Client: The target is a bacterial methylated-DNA-[protein]-cysteine S-methyltransferase DNA binding domain-containing protein, and the binder is a nanobody.

Target sequence: MFNLSGQVFKVVRKIPRGGFLTYKEVARLANRPRAWRAVGNILNKNPDFKTIPCHRVIRSDGEIGGYRYGAKRKIALLKKEGIIINSNGKITFRPPK

Starting design: QVQLVESGGGLVQAGGSLRLSCAASGFLMIFFNVAWYRQAPGKEREWVAAIMRFETETKYADSVKGRFTISRDNAKNTVYLQMNSLKPEDTAVYYCYVKNLAGYWGQGTQVTVSA

The predicted pose of the binder on its target:
Amino acid sequence: MFNLSGQVFKVVRKIPRGGFLTYKEVARLANRPRAWRAVGNILNKNPDFKTIPCHRVIRSDGEIGGYRYGAKRKIALLKKEGIIINSNGKITFRPPK
Amino acid sequence: QVQLVESGGGLVQAGGSLRLSCAASGFLMIFFNVAWYRQAPGKEREWVAAIMRFETETKYADSVKGRFTISRDNAKNTVYLQMNSLKPEDTAVYYCYVKNLAGYWGQGTQVTVSA
């Protein structure tokens, strides 16, 4: 019998470097579309940060969201993967010239 | 192989509408921000619209606001650009772009708006 935690980690494992999903999108893809707050709690308890890239999950308003090792470290990981984050800590899109 | 294929262009009279498609293969668009660009003859390529993965998920260049709508269909791995109230100045080759696909601009799709 699957539980929400197992489904959430299955979804998050699929997020490639340079990509991301929102907590709402993870919840929807885990077949529990209203459970987006529970997704946050589950990702905070991630048993394997080496293989489950929970830093690639962000808030639906573009804010980075929480991370077990702090928001500053989450931002650094996302930037290293090519995601653009403004001075207010929000993911943005900057078109190349 | 990663590929983006634009389609849906054509010749239309001013005031008309077209819907462009950008179909992806070799990756899933759901994970990425996607943008449309256009290039008119003799001009620099310019950004038109972007679709993002959060609450304020669409953005538009000032020149197209209120007329163009970007959307996505995850089941078809496709992003669309609905272009309404077309003007002759919208005439261009339209390209889609996904971050981290640098140097891979497809052939694009020609949009020609006649007066």

How does the nanobody sit?

Consultant: Mostly against loops. Numbering each chain sequentially, CDR1 residues I30, F31 and F32 cover the target's K14 to L21 stretch, and F31 makes a backbone hydrogen bond with target F20. In CDR2, R53 forms a salt bridge with target E25, while F54 rests on target T22, S60 and G62. Binder N33, A35, A50 and M52 surround target F93, and framework W47, Y37 and Y97 meet target P95 and P96. All structures and binding effects here are model predictions, so experiments might show something different.

Client: What happens to a candidate with F31H, F54R and E55T?

Consultant: Predicted affinity falls sharply, and no reliable pose emerges. Binder F31 lies against target K14, I15, P16 and L21, and F54 covers a second patch, whereas E55 has no lasting contact. Making both phenylalanines polar plausibly costs nonpolar burial, but their effects can't be separated. The starting design remains the incumbent, the best so far.

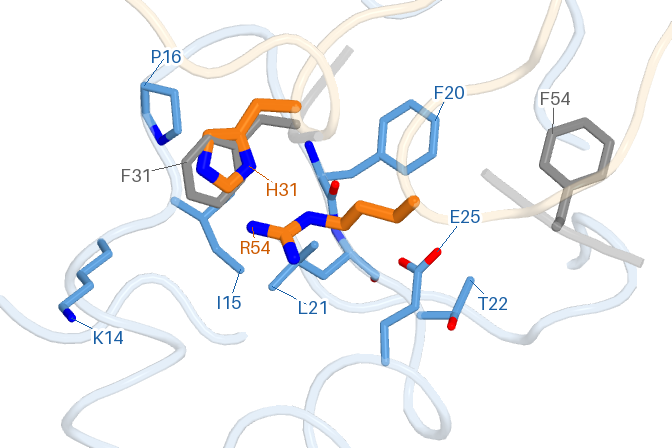
F31H and F54R overlaid on the earlier pose near target P16, L21 and T22, with old side chains gray, new ones orange and target residues blue. The close-ups each come from a single predicted structure, whose polar contacts are dashed; the description keeps to bonds found in a majority of the models.

Client: And R53N alone?

Consultant: The modelled interaction gets stronger, making this the incumbent. The salt bridge to target E25 goes, but N53 still touches target F20 and hydrogen-bonds to its backbone. Binder F54 also gains F20, while M52 loses target T92. A compact residue may fit this edge better than a long, flexible arginine.

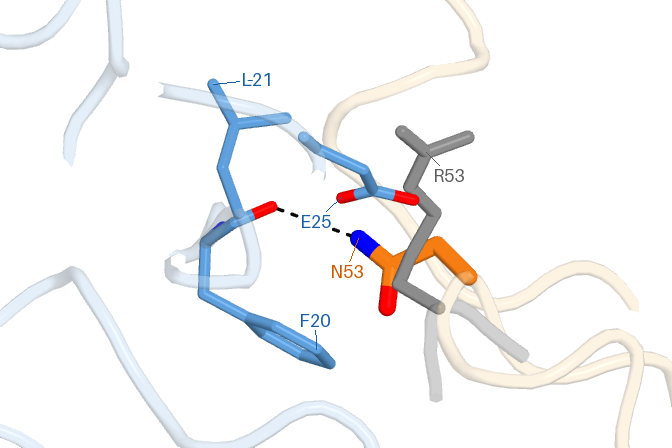
R53N beside target F20, L21 and E25.

Client: What about F32S, N53L and Y97V?

Consultant: They are strongly disfavored by the calculation, which can't place the binder with confidence. Serine removes the ring lying over target P16, G18 and G19, leucine can't make asparagine's side-chain hydrogen bond, and valine offers target P96 less surface than tyrosine. Any of these could matter. The incumbent stays.

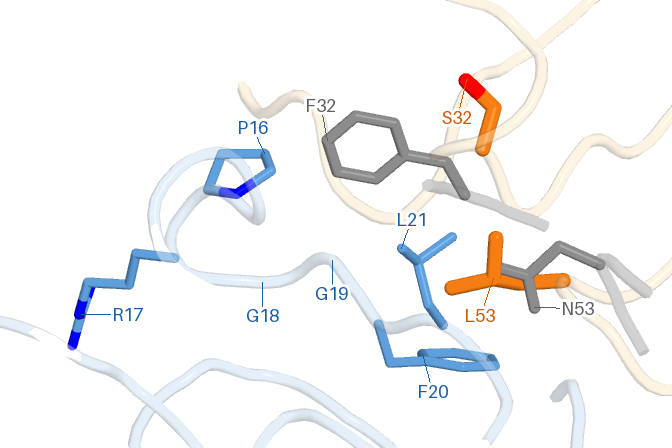
N53L and F32S overlaid on the earlier pose, with target P16, G18, G19 and F20.

Client: How does T56I fare?

Consultant: Predicted affinity falls, so it isn't kept. Neither threonine nor isoleucine at this CDR2 position holds a contact with the target here, so the contacts don't explain the drop.

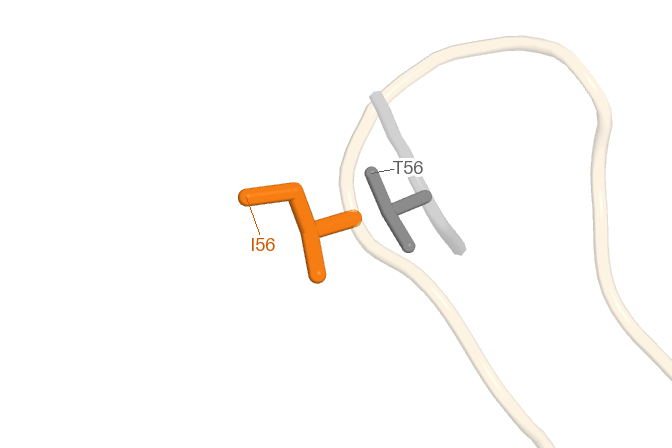
T56I, with no target residue close enough to be drawn.

Client: Suppose we combine F31L, F54Y and Y97R.

Consultant: The modelled interaction gets weaker, and the incumbent holds. The binder docks differently: L31 touches target K14 and L29, without the backbone bond to F20. Y54 meets target R28 instead of F20, S60, D61, G62 and I91, though R97 still reaches target P96. The lost packing may explain it, but no single substitution can be blamed.

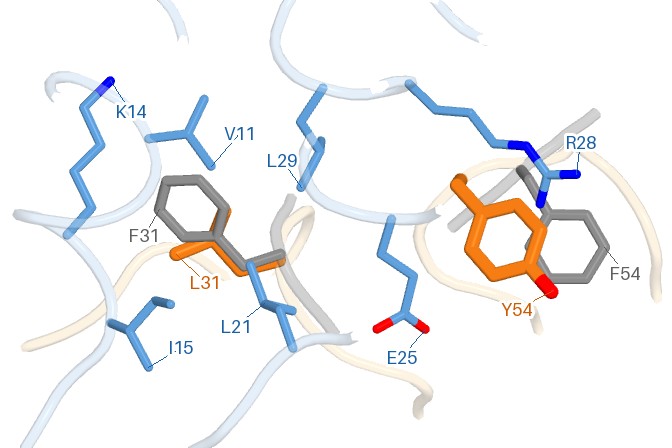
F31L and F54Y near target K14, R28 and L29, with the old binder overlaid on the new pose.

Client: F32D with A35L?

Consultant: Predicted affinity drops steeply, leaving no dependable pose, and both are discarded. Aspartate puts a charge where a ring covers the target's proline and glycines. Binder A35 already touches target F93, so leucine may crowd that ring.

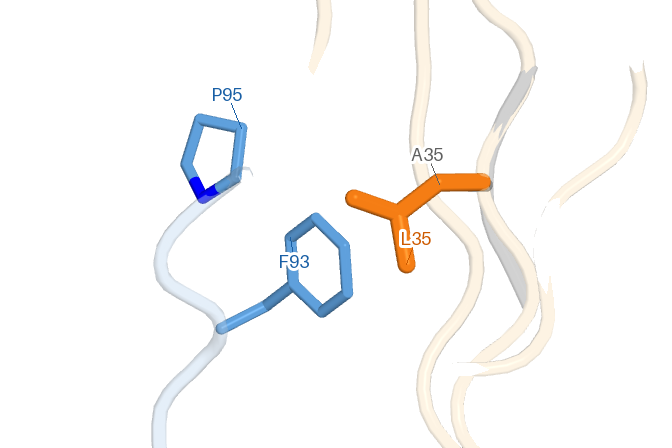
A35L overlaid on the earlier pose beside target F93 and P95.

Client: What do F54M, E55T and K99F do?

Consultant: That candidate is disfavored by the calculation and set aside. Binder positions 54 and 55 leave the patch around target S60, with M54 resting on target E25 and T55 only grazing it. Binder F99 gains target F93 and N100 gains target I83, but I30 loses target L21. The new contacts apparently don't repay the lost ones.

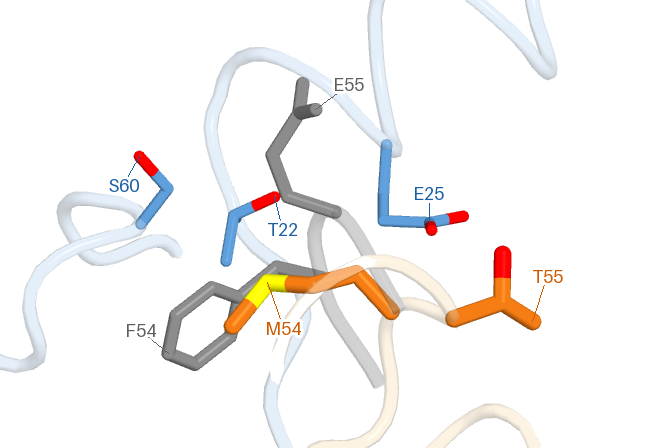
F54M and E55T near target T22, E25 and S60, with the old binder overlaid on the new pose.

Client: How about M52I, F54G and T56I together?

Consultant: Predicted affinity rises, and all three enter the incumbent. G54 merely brushes target T22 and E25, while I56 now settles on target T22, S60 and G62. I52 keeps target F93 and adds T92. Since T56I alone is disfavored, its value depends on its neighbours. Perhaps glycine vacates the patch and lets the loop bend to bring isoleucine in, although M52I may contribute too.

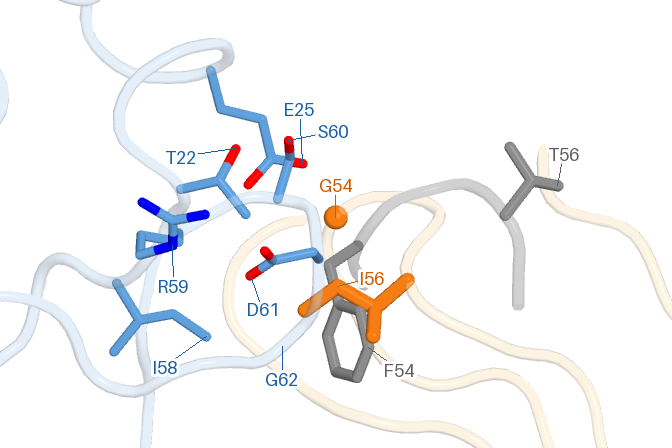
F54G and T56I with target T22, S60, D61 and G62.

Client: Does F31W change anything?

Consultant: Predicted affinity is essentially unchanged, so F31 stays. Tryptophan keeps target K14, I15, P16 and L21 and the backbone bond to F20, and binder I30 picks up target E25. The site seems to accept a larger aromatic without rewarding it.

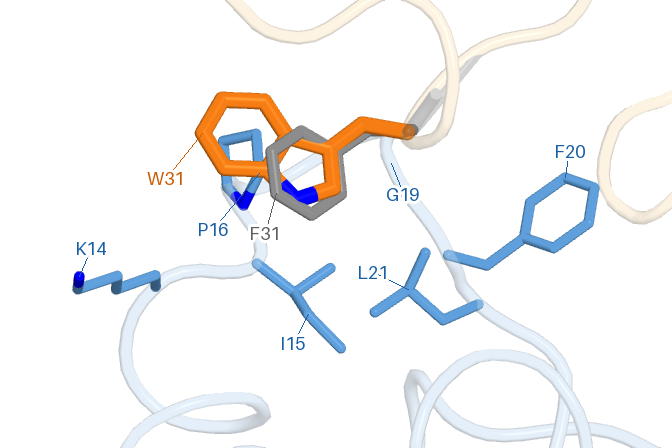
F31W against target K14, I15, P16, F20 and L21.

Client: And F31E, N53L and I56H?

Consultant: The modelled interaction gets much weaker, with no trustworthy pose, so the incumbent stands. Glutamate brings charge to the largely nonpolar site by target I15 and L21, leucine gives up the hydrogen bond to target F20, and histidine makes the contact near target G62 more polar. Their shares of the loss are unknown.

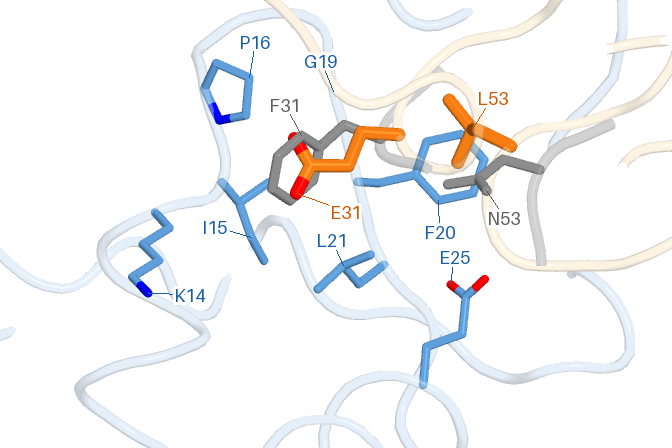
F31E and N53L overlaid on the earlier pose, near target I15, P16, F20 and L21.

Client: What of F31Y with V34M?

Consultant: The pair is favored by the calculation and becomes part of the incumbent. Y31 keeps the same target partners as phenylalanine, backbone bond included, and binder position 34 has no persistent target contact before or after. The contacts don't account for the gain or show which substitution supplies it.

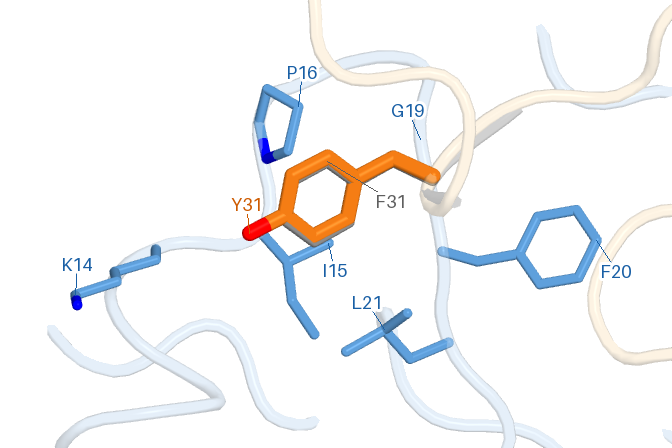
F31Y against target K14, I15, P16, F20 and L21.

Client: N100S, in CDR3?

Consultant: The modelled interaction stays about as strong, and N100 is retained. Asparagine only skims target R17 and G18, and serine loses even that, which suggests those contacts add little.

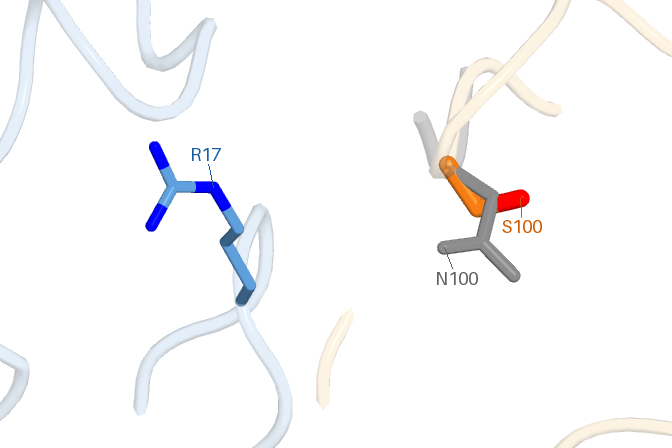
N100S near target R17.

Client: What if we make Y31L and I56G?

Consultant: Predicted affinity falls a long way, and neither is adopted. The pose shifts, with L31 keeping only target K14 and losing the backbone bond. G56 gives up isoleucine's hold on target F20, T22, S60 and G62. Both candidates with leucine at 31 dock differently, hinting that a flat ring helps seat CDR1, though both carry other substitutions.

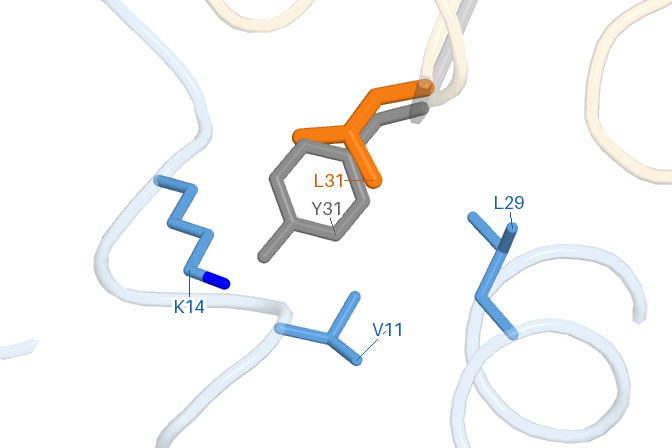
Y31L near target V11, K14 and L29, with the old binder overlaid on the new pose.

Client: Y31G, I52V and L101V?

Consultant: The calculation disfavors them heavily and finds no convincing pose, so the incumbent is unchanged. Glycine removes the whole ring from target I15, P16 and L21. Valine trims binder 52 beside target T92 and F93, and L101 hardly reaches target R17 to begin with. The missing ring is the likeliest cause, but it isn't isolated.

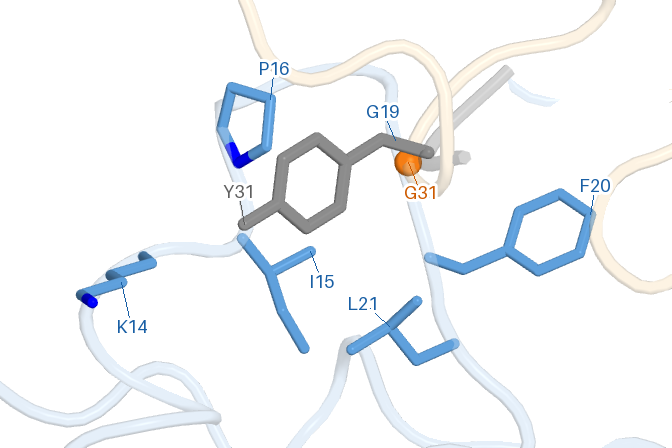
Y31G with target K14, I15, P16, F20 and L21.

Client: How do Y31D, F32E and A35R come out?

Consultant: With a far weaker modelled interaction and no settled pose, so they are dropped. Two acids replace the rings around target P16, and a long cation replaces the methyl against target F93. Burying charges there probably costs too much lost hydration, even with target K14 nearby.

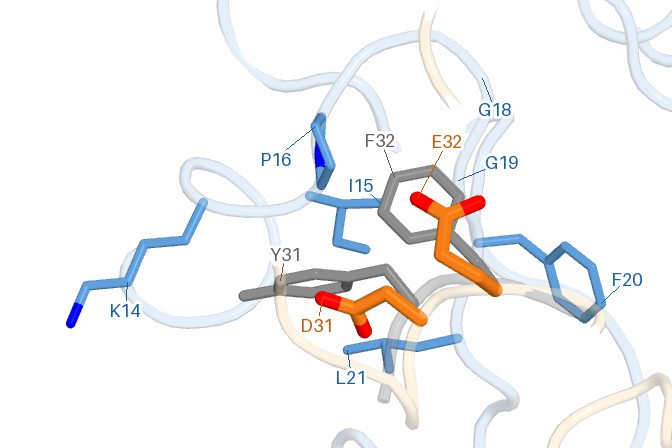
Y31D and F32E overlaid on the earlier pose along target K14, P16, G18 and G19.

Client: What about Y31F, N53A and G103E?

Consultant: Predicted affinity holds roughly level, and the incumbent remains. F31 keeps tyrosine's contacts, and E103 gains only a glancing touch on target P96. A53 stays against target F20 but loses the hydrogen bond, so that bond looks dispensable, unless the other substitutions compensate.

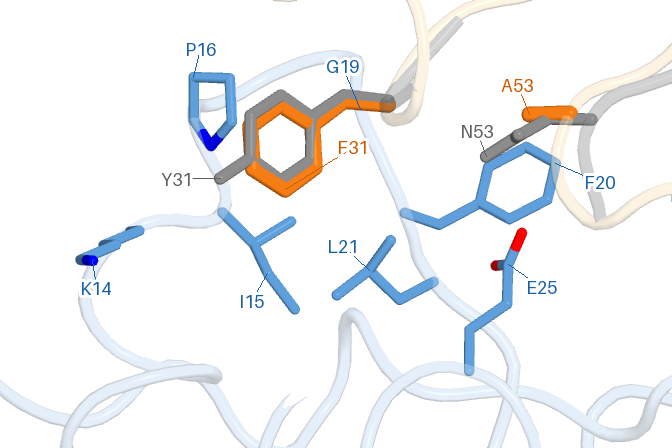
Y31F and N53A with target I15, P16, F20 and L21.

Client: And M29I, N53A and L101G?

Consultant: This candidate is favored by the calculation and takes over as incumbent. A53 again rests on target F20 without the hydrogen bond. Binder 29 has no stable target contact either way, G101 loses a faint one with target R17, and framework Y37 gains target P95. The loops may settle better, but no one substitution can take the credit.

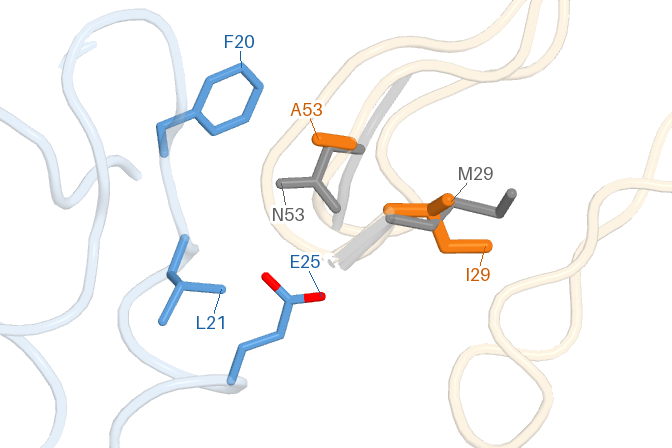
N53A and M29I with target F20, L21 and E25.

Client: Which design is best overall?

Consultant: That one, carrying M29I, F31Y, V34M, M52I, R53A, F54G, T56I and L101G. Its predicted affinity is far above the start's, and its interface is modelled with confidence.

Final design: QVQLVESGGGLVQAGGSLRLSCAASGFLIIYFNMAWYRQAPGKEREWVAAIIAGEIETKYADSVKGRFTISRDNAKNTVYLQMNSLKPEDTAVYYCYVKNGAGYWGQGTQVTVSA

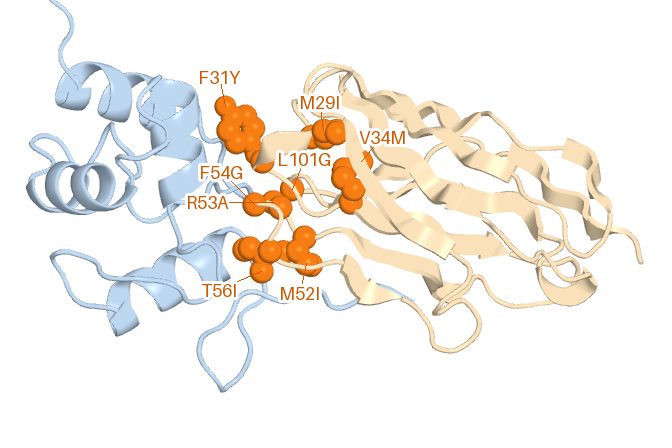
The whole final complex, with the target pale blue, the binder pale orange and side chains that differ from the start as orange spheres.

Client: So what does this target want from a binder?

Consultant: The predictions favor nonpolar cover for its loops. Binder 31 suits a large aromatic, whether tyrosine, phenylalanine or tryptophan, lying on target I15, P16 and L21 with a backbone bond to F20. Beside it, keep I30 on target L21 and F32 over target P16, G18 and G19.

In CDR2, alanine or asparagine at 53 fits against target F20. The patch at target T22, S60 and G62 suits a hydrophobic side chain, preferably I56 accompanied by G54 and I52. Target F93 sits against binder A35, A50, I52 and W47, while the aromatics Y37, W47 and Y97 cover target P95 and P96. Framework R72 supplies the final design's salt bridge to target E25.

The predictions argue against charged or small residues at 31 and 32, bulk at 35, leucine at 53, and leaving the S60 patch uncovered. Those warnings come from combined substitutions, so each is less certain taken alone.